Substitutions in a nanobody directed against a Hyphomicrobiales ferredoxin

The target was a ferredoxin from Hyphomicrobiales: MADGAFTVIDRAGASHLLPGIDGMSLMEILRAAEMPIKATCGGAAACGTCHVFVEPDYAARLPEPNEEEQDQLDHILCVEANSRLACQILWDKKKIDGLSVTLAPEE

The starting nanobody, numbered sequentially along its chain, was: QVQLVESGGGLVQAGGSLRLSCAASGAISSLKLMTWFRQAPGKEREFVAAVLVDSDGTTYLPSVKGRFTISRDNAKNTVYLQMSSLKPEDTAVYYCGGSSTYIITTADNIDYWGQGTQVTVSS

Here is the predicted structure of the unmutated complex.
Amino acid sequence: MADGAFTVIDRAGASHLLPGIDGMSLMEILRAAEMPIKATCGGAAACGTCHVFVEPDYAARLPEPNEEEQDQLDHILCVEANSRLACQILWDKKKIDGLSVTLAPEE
Amino acid sequence: QVQLVESGGGLVQAGGSLRLSCAASGAISSLKLMTWFRQAPGKEREFVAAVLVDSDGTTYLPSVKGRFTISRDNAKNTVYLQMSSLKPEDTAVYYCGGSSTYIITTADNIDYWGQGTQVTVSS
Repeated sequence: MADGAFTVIDRAGASHLLPGIDGMSLMEILRAAEMPIKATCGGAAACGTCHVFVEPDYAARLPEPNEEEQDQLDHILCVEANSRLACQILWDKKKIDGLSVTLAPEE
Repeated sequence: QVQLVESGGGLVQAGGSLRLSCAASGAISSLKLMTWFRQAPGKEREFVAAVLVDSDGTTYLPSVKGRFTISRDNAKNTVYLQMSSLKPEDTAVYYCGGSSTYIITTADNIDYWGQGTQVTVSS
């Protein structure tokens, strides 16, 4: 069931308003909306292909990356302080409704 | 074909409120977004607010966030823009838009437009 929304800025700079979907990660929602992310490991936090930049205000509200996510982020060339793997961000309307993310460059 | 008809514009003093309506008809099942844009004299159309058709998800131009609220009445196929704490710089023709995509930031990506409704905020 869709409830709430988040914004994604694609690599061409266009903004999309996407529905939040209970039970899905941001990676799964982005793929269902046909956004250009590879998600090679399917959400296992074993690759960096779902890398996004999270708007700083919301980045502070998210749980810190766990050790597996941080290990993958450490291998990403364009990583920034607000980098996350979209597969590790579960939709939770109460916490992240209105969040904005930017697709990171492909590596 | 989708038809969009705005209403509710008018003249109001600064600090006042107005509620705009946008009635949608026709092939509306193809829409993913309903939006409001506005155009002041001599300027380009500017995004104001959007709402998803199948969710309560919304987003707003930062300068109107907290003052404007976009909402939908699915039974009437109508989108509203409740405007409060209006300022003279909100003076514009307000346009309802509908889109079959999720793209929100430019008028070029909006598939259908209403005719617009004038909002004038006096100081």

All structures were computer models, and every effect on binding was predicted from them rather than measured.

Predicted affinity for the Thr105→Asp mutant went up relative to the starting design. In the binder's CDR3 loop, Thr105 had simply rested against target Ser15. Aspartate kept that contact and added hydrogen bonds to the serine's backbone and side chain. A carboxylate is a good acceptor for amide and hydroxyl donors, which probably explains the gain. This mutant became the reference, the best design so far and the parent for further substitutions.

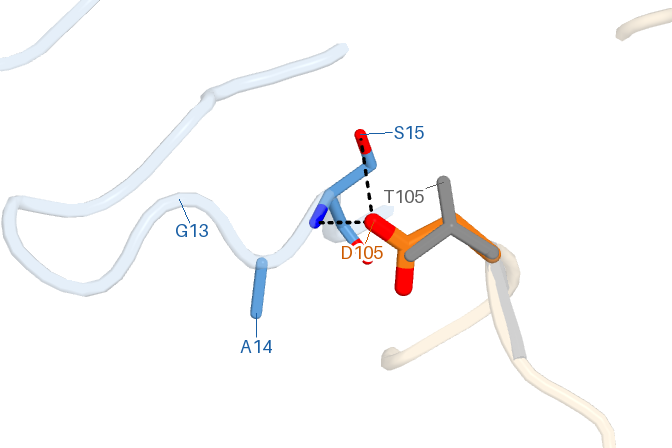
Thr105→Asp beside target Gly13, Ala14 and Ser15, with the old side chain in gray, the new one in orange and target residues in blue. Throughout, dashed lines are the polar contacts of just the one model drawn; the text counts only contacts that most of the models share.

Ala50→Gln/Tyr102→His rendered the binder far less potent in the prediction. In the reference, Ala50 of CDR2 grazed target Leu17, while Tyr102 of CDR3 lay across target His16 through Pro19 and made a main-chain hydrogen bond with Leu17. The mutant could not be placed reliably on the target. Putting more polar groups against this largely nonpolar patch may have been costly, but the two effects could not be separated. The reference was kept.

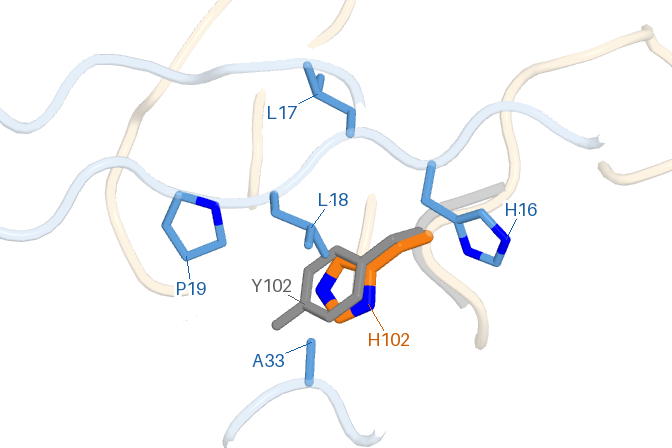
Tyr102→His with target His16, Leu17, Leu18, Pro19 and Ala33.

What Gly57→Arg did to predicted binding was to weaken it greatly. Gly57, in CDR2, had lightly brushed target Gly4, Ala5 and Leu17, and with arginine there was no dependable model of the complex. Glycine fits close to other surfaces and allows backbone angles that other residues disfavor, so either property may have mattered. Glycine was retained.

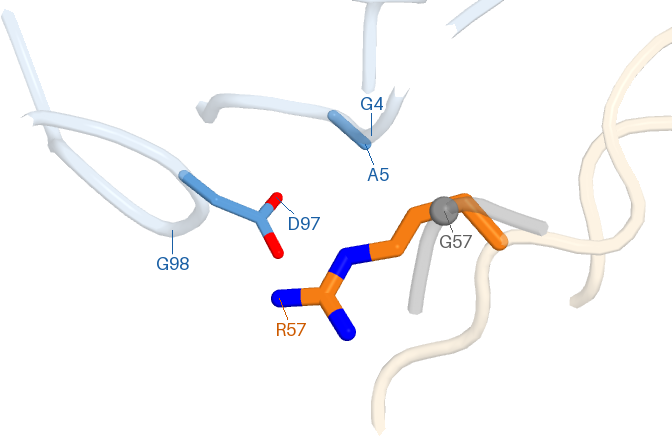
Gly57→Arg with target Gly4, Ala5, Asp97 and Gly98.

For the Leu33→Gln/Tyr102→His mutant, predicted affinity went down. Leu33, in the binder's CDR1, had packed against target Leu17, whereas glutamine made no lasting contact. His102 still hydrogen-bonded to the Leu17 backbone and touched Leu17 and Leu18, but no longer reached His16 or Pro19. The decline was consistent with lost nonpolar packing at either position or both, and neither substitution was kept.

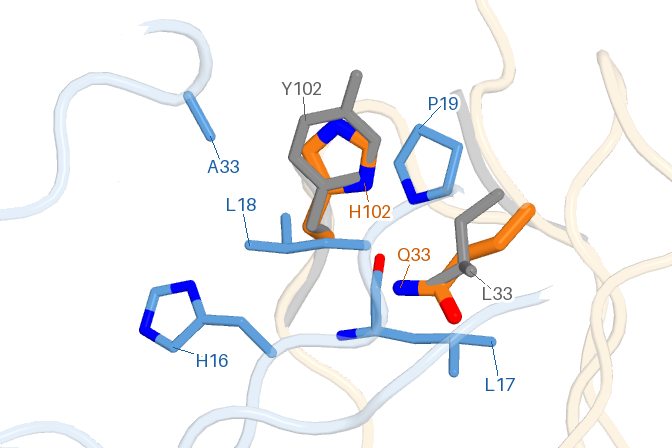
Leu33→Gln/Tyr102→His with target His16, Leu17, Leu18, Pro19 and Ala33.

Ile103→Thr/Ala107→Pro, both in CDR3, made the binder more potent in the prediction. Ile103 had packed against target His16, and threonine preserved that packing while adding a hydrogen bond to the histidine. Position 107 had no stable contact with the target as either alanine or proline, although proline can stiffen a loop. Either substitution could have supplied the benefit, and the pair was carried into the new reference.

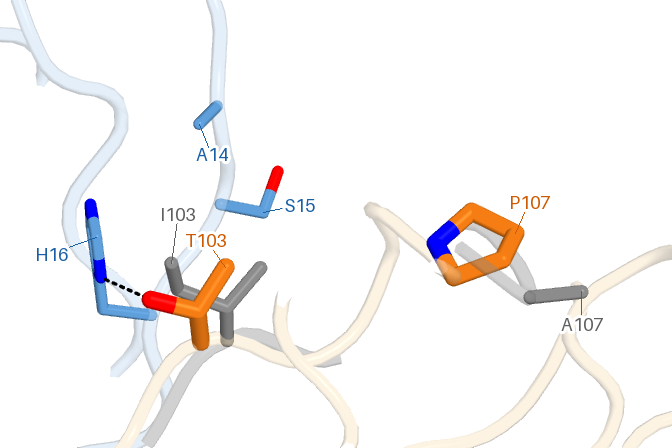
Ile103→Thr/Ala107→Pro near target Ala14, Ser15 and His16.

The effect of Ala50→Leu/Leu52→Asn was to weaken predicted binding severely. Leu52 of CDR2 had covered target Leu17 and Pro19, with Ala50 just at the edge of Leu17. No convincing bound arrangement emerged for the mutant. Asparagine is a poor partner for such hydrocarbon side chains, and the larger residue at position 50 may also have disturbed the fit. Both were discarded.

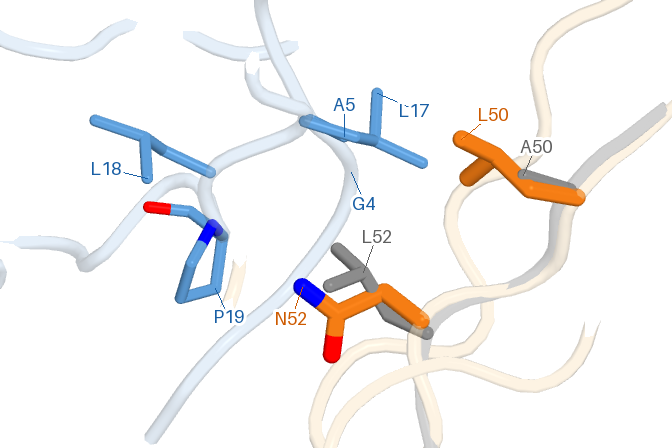
Ala50→Leu/Leu52→Asn, overlaid on the reference's bound position, with target Gly4, Ala5, Leu17, Leu18 and Pro19.

Predicted affinity for the CDR2 mutant Ser55→Met/Gly57→Ala fell. Ser55 had touched target Ala2 and hydrogen-bonded to the backbone of Gly4. Methionine reached Ala2, Asp3 and Pro19 but lost that bond, while Ala57 pressed against target Ala5. The added packing apparently did not make up for losing the serine hydroxyl, the glycine's freedom, or both. The reference stood.

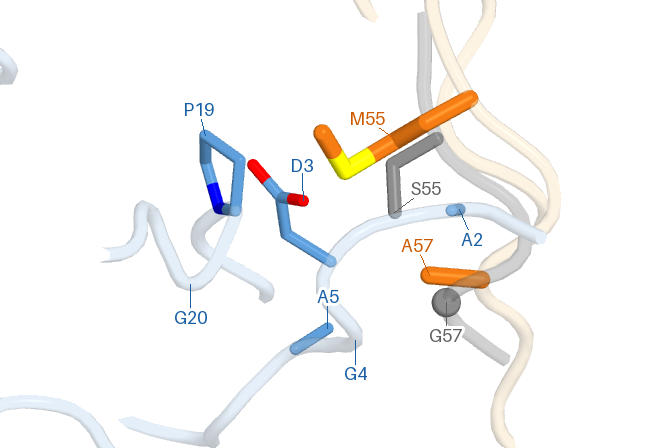
Ser55→Met/Gly57→Ala with target Ala2, Asp3, Gly4, Ala5, Pro19 and Gly20.

Ile104→Val left the binder about as potent as before, by prediction. Both residues, at this CDR3 position, made a main-chain hydrogen bond with target Ser15 and packed against Ser15 and Leu17. Valine is also nonpolar and β-branched, so isoleucine's extra carbon seemed dispensable. With nothing gained, isoleucine stayed.

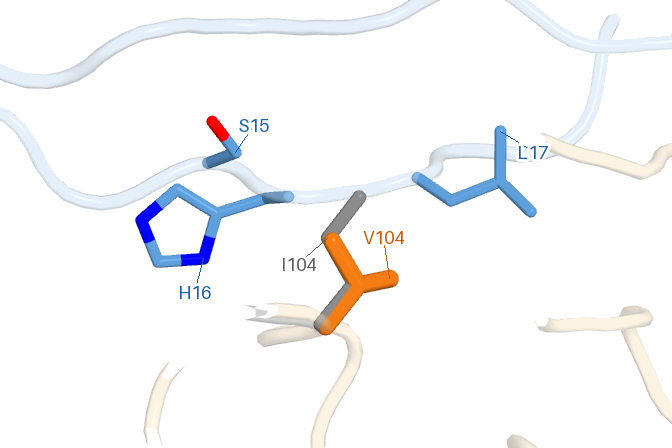
Ile104→Val with target Ser15, His16 and Leu17.

What Ile104→Glu did to computed binding was to weaken it. Glutamate kept the main-chain bond to target Ser15, touched Ser15 and His16, and added hydrogen bonds to the Ser15 side chain and the backbone of His16 and Leu17. However, the packing on Leu17 disappeared, and binder Asp105 lost its bond to the Ser15 side chain. The new bonds probably could not repay these losses and the cost of stripping water from a charge. Glutamate was not adopted.

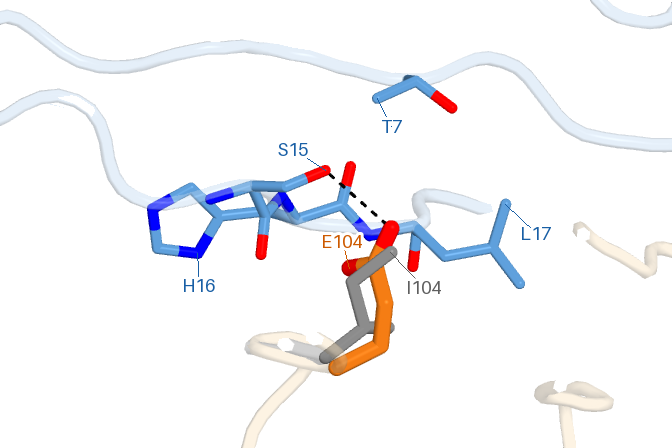
Ile104→Glu with target Thr7, Ser15, His16 and Leu17.

Predicted affinity for the CDR3 mutant Thr101→Asn/Thr106→Arg rose. Thr106 had only skimmed target Ala14, whereas arginine packed against it and hydrogen-bonded to the backbone of Gly13. Its long side chain and guanidinium donors are well suited to reaching a backbone carbonyl. Neither residue at position 101 engaged the target consistently, so arginine offered the more visible explanation, though it was not tested alone. Both substitutions entered the reference.

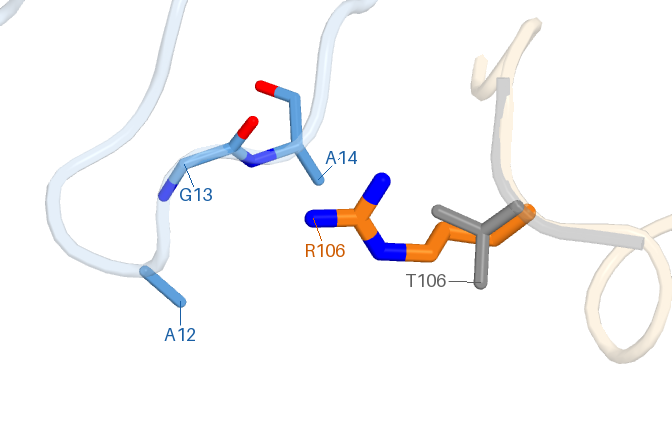
Thr106→Arg with target Ala12, Gly13 and Ala14.

Ser55→Tyr/Tyr102→Val rendered the binder less potent, according to the models. Tyr55 lay against target Asp3 and Pro19 but gave up the serine's contact with Ala2 and its bond to Gly4. In this reference Tyr102 packed on target Leu17, Leu18, Pro19 and Ala33, and valine preserved only the main-chain bond to Leu17. A short side chain seemed unable to span the surface covered by the ring, although the loss at position 55 may also have contributed. Neither was kept.

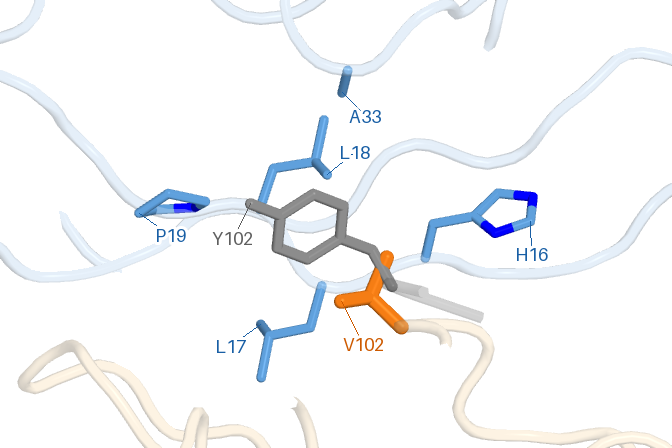
Tyr102→Val with target His16, Leu17, Leu18, Pro19 and Ala33.

The effect of Ala50→Ile/Leu52→Ser on predicted binding was a large decrease. Ala50 had been in slight contact with target Leu17, and Leu52 now packed against Leu17, Leu18 and Pro19. The mutant had no well-defined position on the target. A small polar serine could hardly replace that nonpolar cover, but the isoleucine may have shared responsibility. The reference was unchanged.

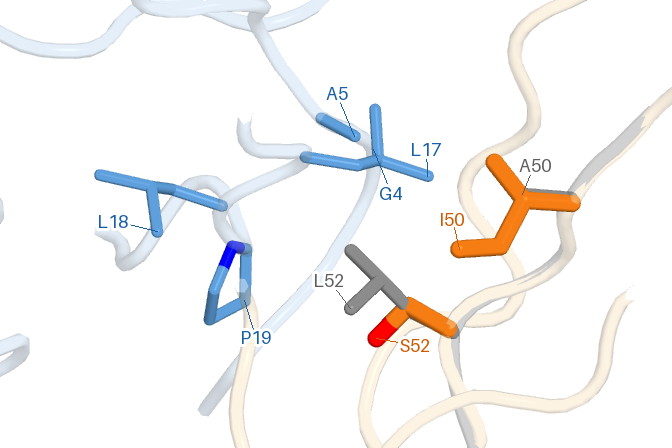
Ala50→Ile/Leu52→Ser, overlaid on the reference's bound position, with target Gly4, Ala5, Leu17, Leu18 and Pro19.

Predicted affinity for the Thr103→Leu/Asp105→Met mutant dropped. Leu103 still packed against target His16 but could not hydrogen-bond to it. Asp105 had touched target Ala14 and bonded to Ser15, whereas methionine scarcely reached Ser15, and binder Arg106 also lost its packing on Ala14. Since aspartate alone had earlier improved the prediction, its removal was a likely cause. Both substitutions were dropped.

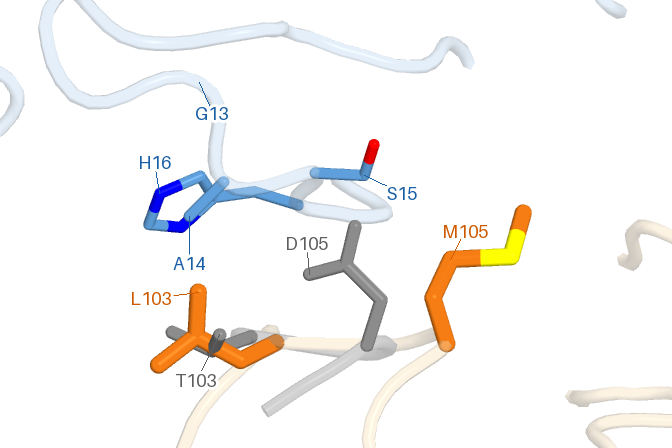
Thr103→Leu/Asp105→Met with target Gly13, Ala14, Ser15 and His16.

Val53→Thr/Thr103→Val made the binder neither appreciably more nor less potent in the prediction. Position 53, in CDR2, made no persistent target contact in either form. Valine, close to threonine in shape, kept the packing on target His16 without the hydrogen bond. Unless Thr53 compensated indirectly, that bond was worth little, which cautioned against crediting it for the earlier gain from Ile103→Thr/Ala107→Pro. The reference was retained.

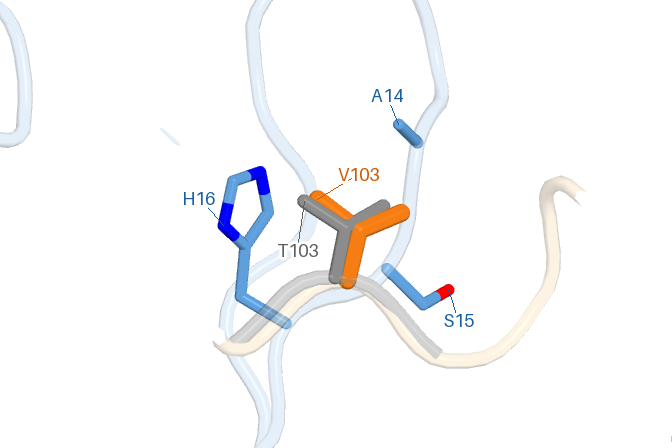
Thr103→Val with target Ala14, Ser15 and His16.

What Leu52→Arg/Thr103→Asn did to predicted binding was to weaken it sharply. Leu52 had packed on target Leu17 through Pro19, and Thr103 had packed on and bonded to His16, but the mutant yielded no trustworthy complex. A charge against the nonpolar patch was the more plausible cause, as position 103 had shown some tolerance, though asparagine was not tested separately. Neither was carried forward.

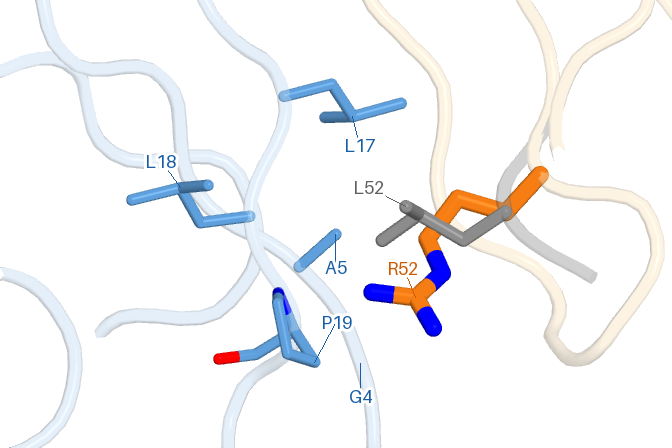
Leu52→Arg with target Gly4, Ala5, Leu17, Leu18 and Pro19.

For the Ala50→Arg/Gly57→His mutant, predicted affinity declined. Arg50, like alanine, only brushed target Leu17, and His57 packed against target Ala5. Elsewhere, binder Asp54 gained contact with target Pro19, while binder Leu33 and Thr59 both lost their packing on Leu17. The larger residues appeared to shift the binder away from that leucine. The contacts did not explain why such bulky replacements did less harm than Gly57→Arg alone. The reference stood.

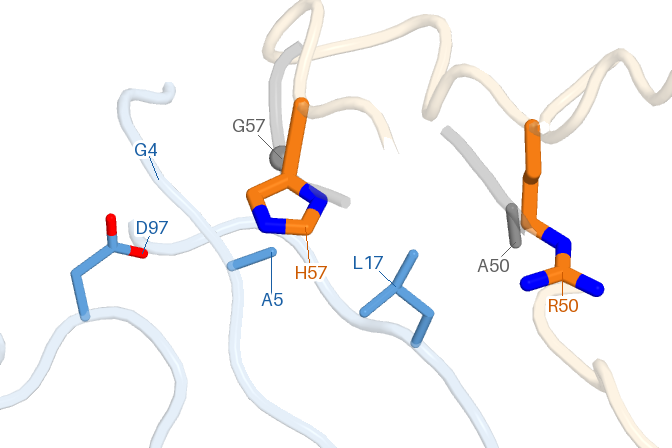
Ala50→Arg/Gly57→His with target Gly4, Ala5, Leu17 and Asp97.

Leu52→Met/Gly57→Val rendered the binder much less potent in the prediction. Methionine reproduced the leucine's contacts with target Leu17, Leu18 and Pro19. Val57 packed against target Gly4 and Ala5, while binder Ser55 lost contact with target Ala2 and binder Thr59 with target Leu17. This suggested that valine displaced the CDR2 loop, although a poorer fit of methionine could not be excluded. Both were discarded.

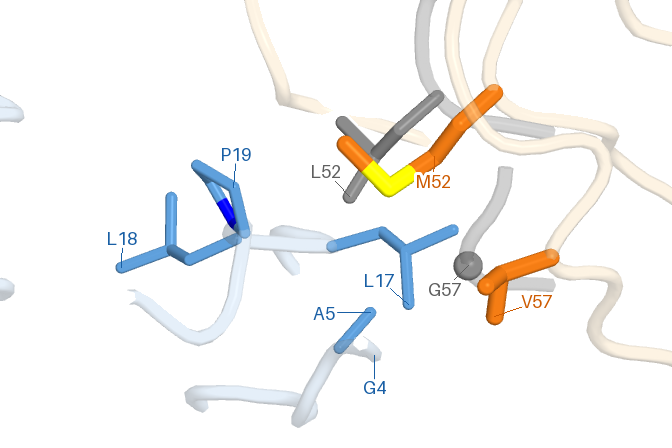
Leu52→Met/Gly57→Val with target Gly4, Ala5, Leu17, Leu18 and Pro19.

The best design was therefore the reference carrying Thr101→Asn/Ile103→Thr/Thr105→Asp/Thr106→Arg/Ala107→Pro, all in CDR3. It was predicted to bind far better than the starting nanobody, and its interface was modelled with confidence.

Its sequence was: QVQLVESGGGLVQAGGSLRLSCAASGAISSLKLMTWFRQAPGKEREFVAAVLVDSDGTTYLPSVKGRFTISRDNAKNTVYLQMSSLKPEDTAVYYCGGSSNYTIDRPDNIDYWGQGTQVTVSS

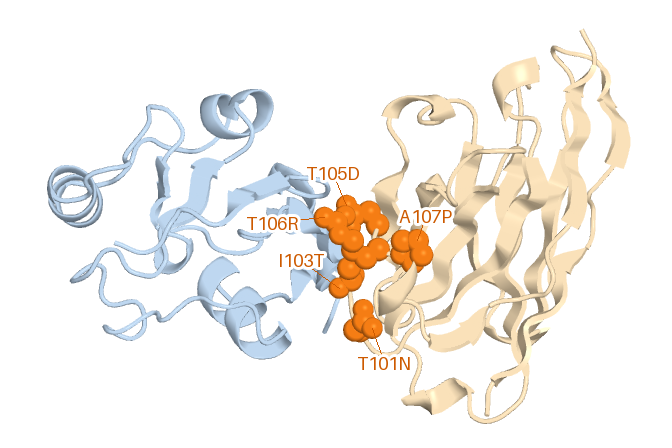
The whole final complex, with the target in pale blue, the binder in pale orange and the side chains that differ from the start as orange spheres.

Overall, the predictions favored a binder whose CDR3 followed the target strand from Gly13 to Pro19, with main-chain hydrogen bonds from binder positions 102 and 104 to target Leu17 and Ser15. Around target Leu17 through Pro19 they favored nonpolar packing, supplied by binder Leu33, Leu52, Thr59, the broad ring of Tyr102, and isoleucine or valine at position 104. Toward target Gly13 through Ser15 they favored polar partners, most clearly Asp105 and probably Arg106. Threonine or valine appeared adequate at position 103, against target His16. In CDR2 they favored small residues, namely Ala50, Gly57 and Ser55 with its bond to target Gly4, although only Gly57 was tested alone. The changes to avoid, judged mostly from paired substitutions, were enlarging those small residues, shrinking the ring at position 102, and replacing the packing on target Leu17 with polar or charged groups, even when these formed new hydrogen bonds.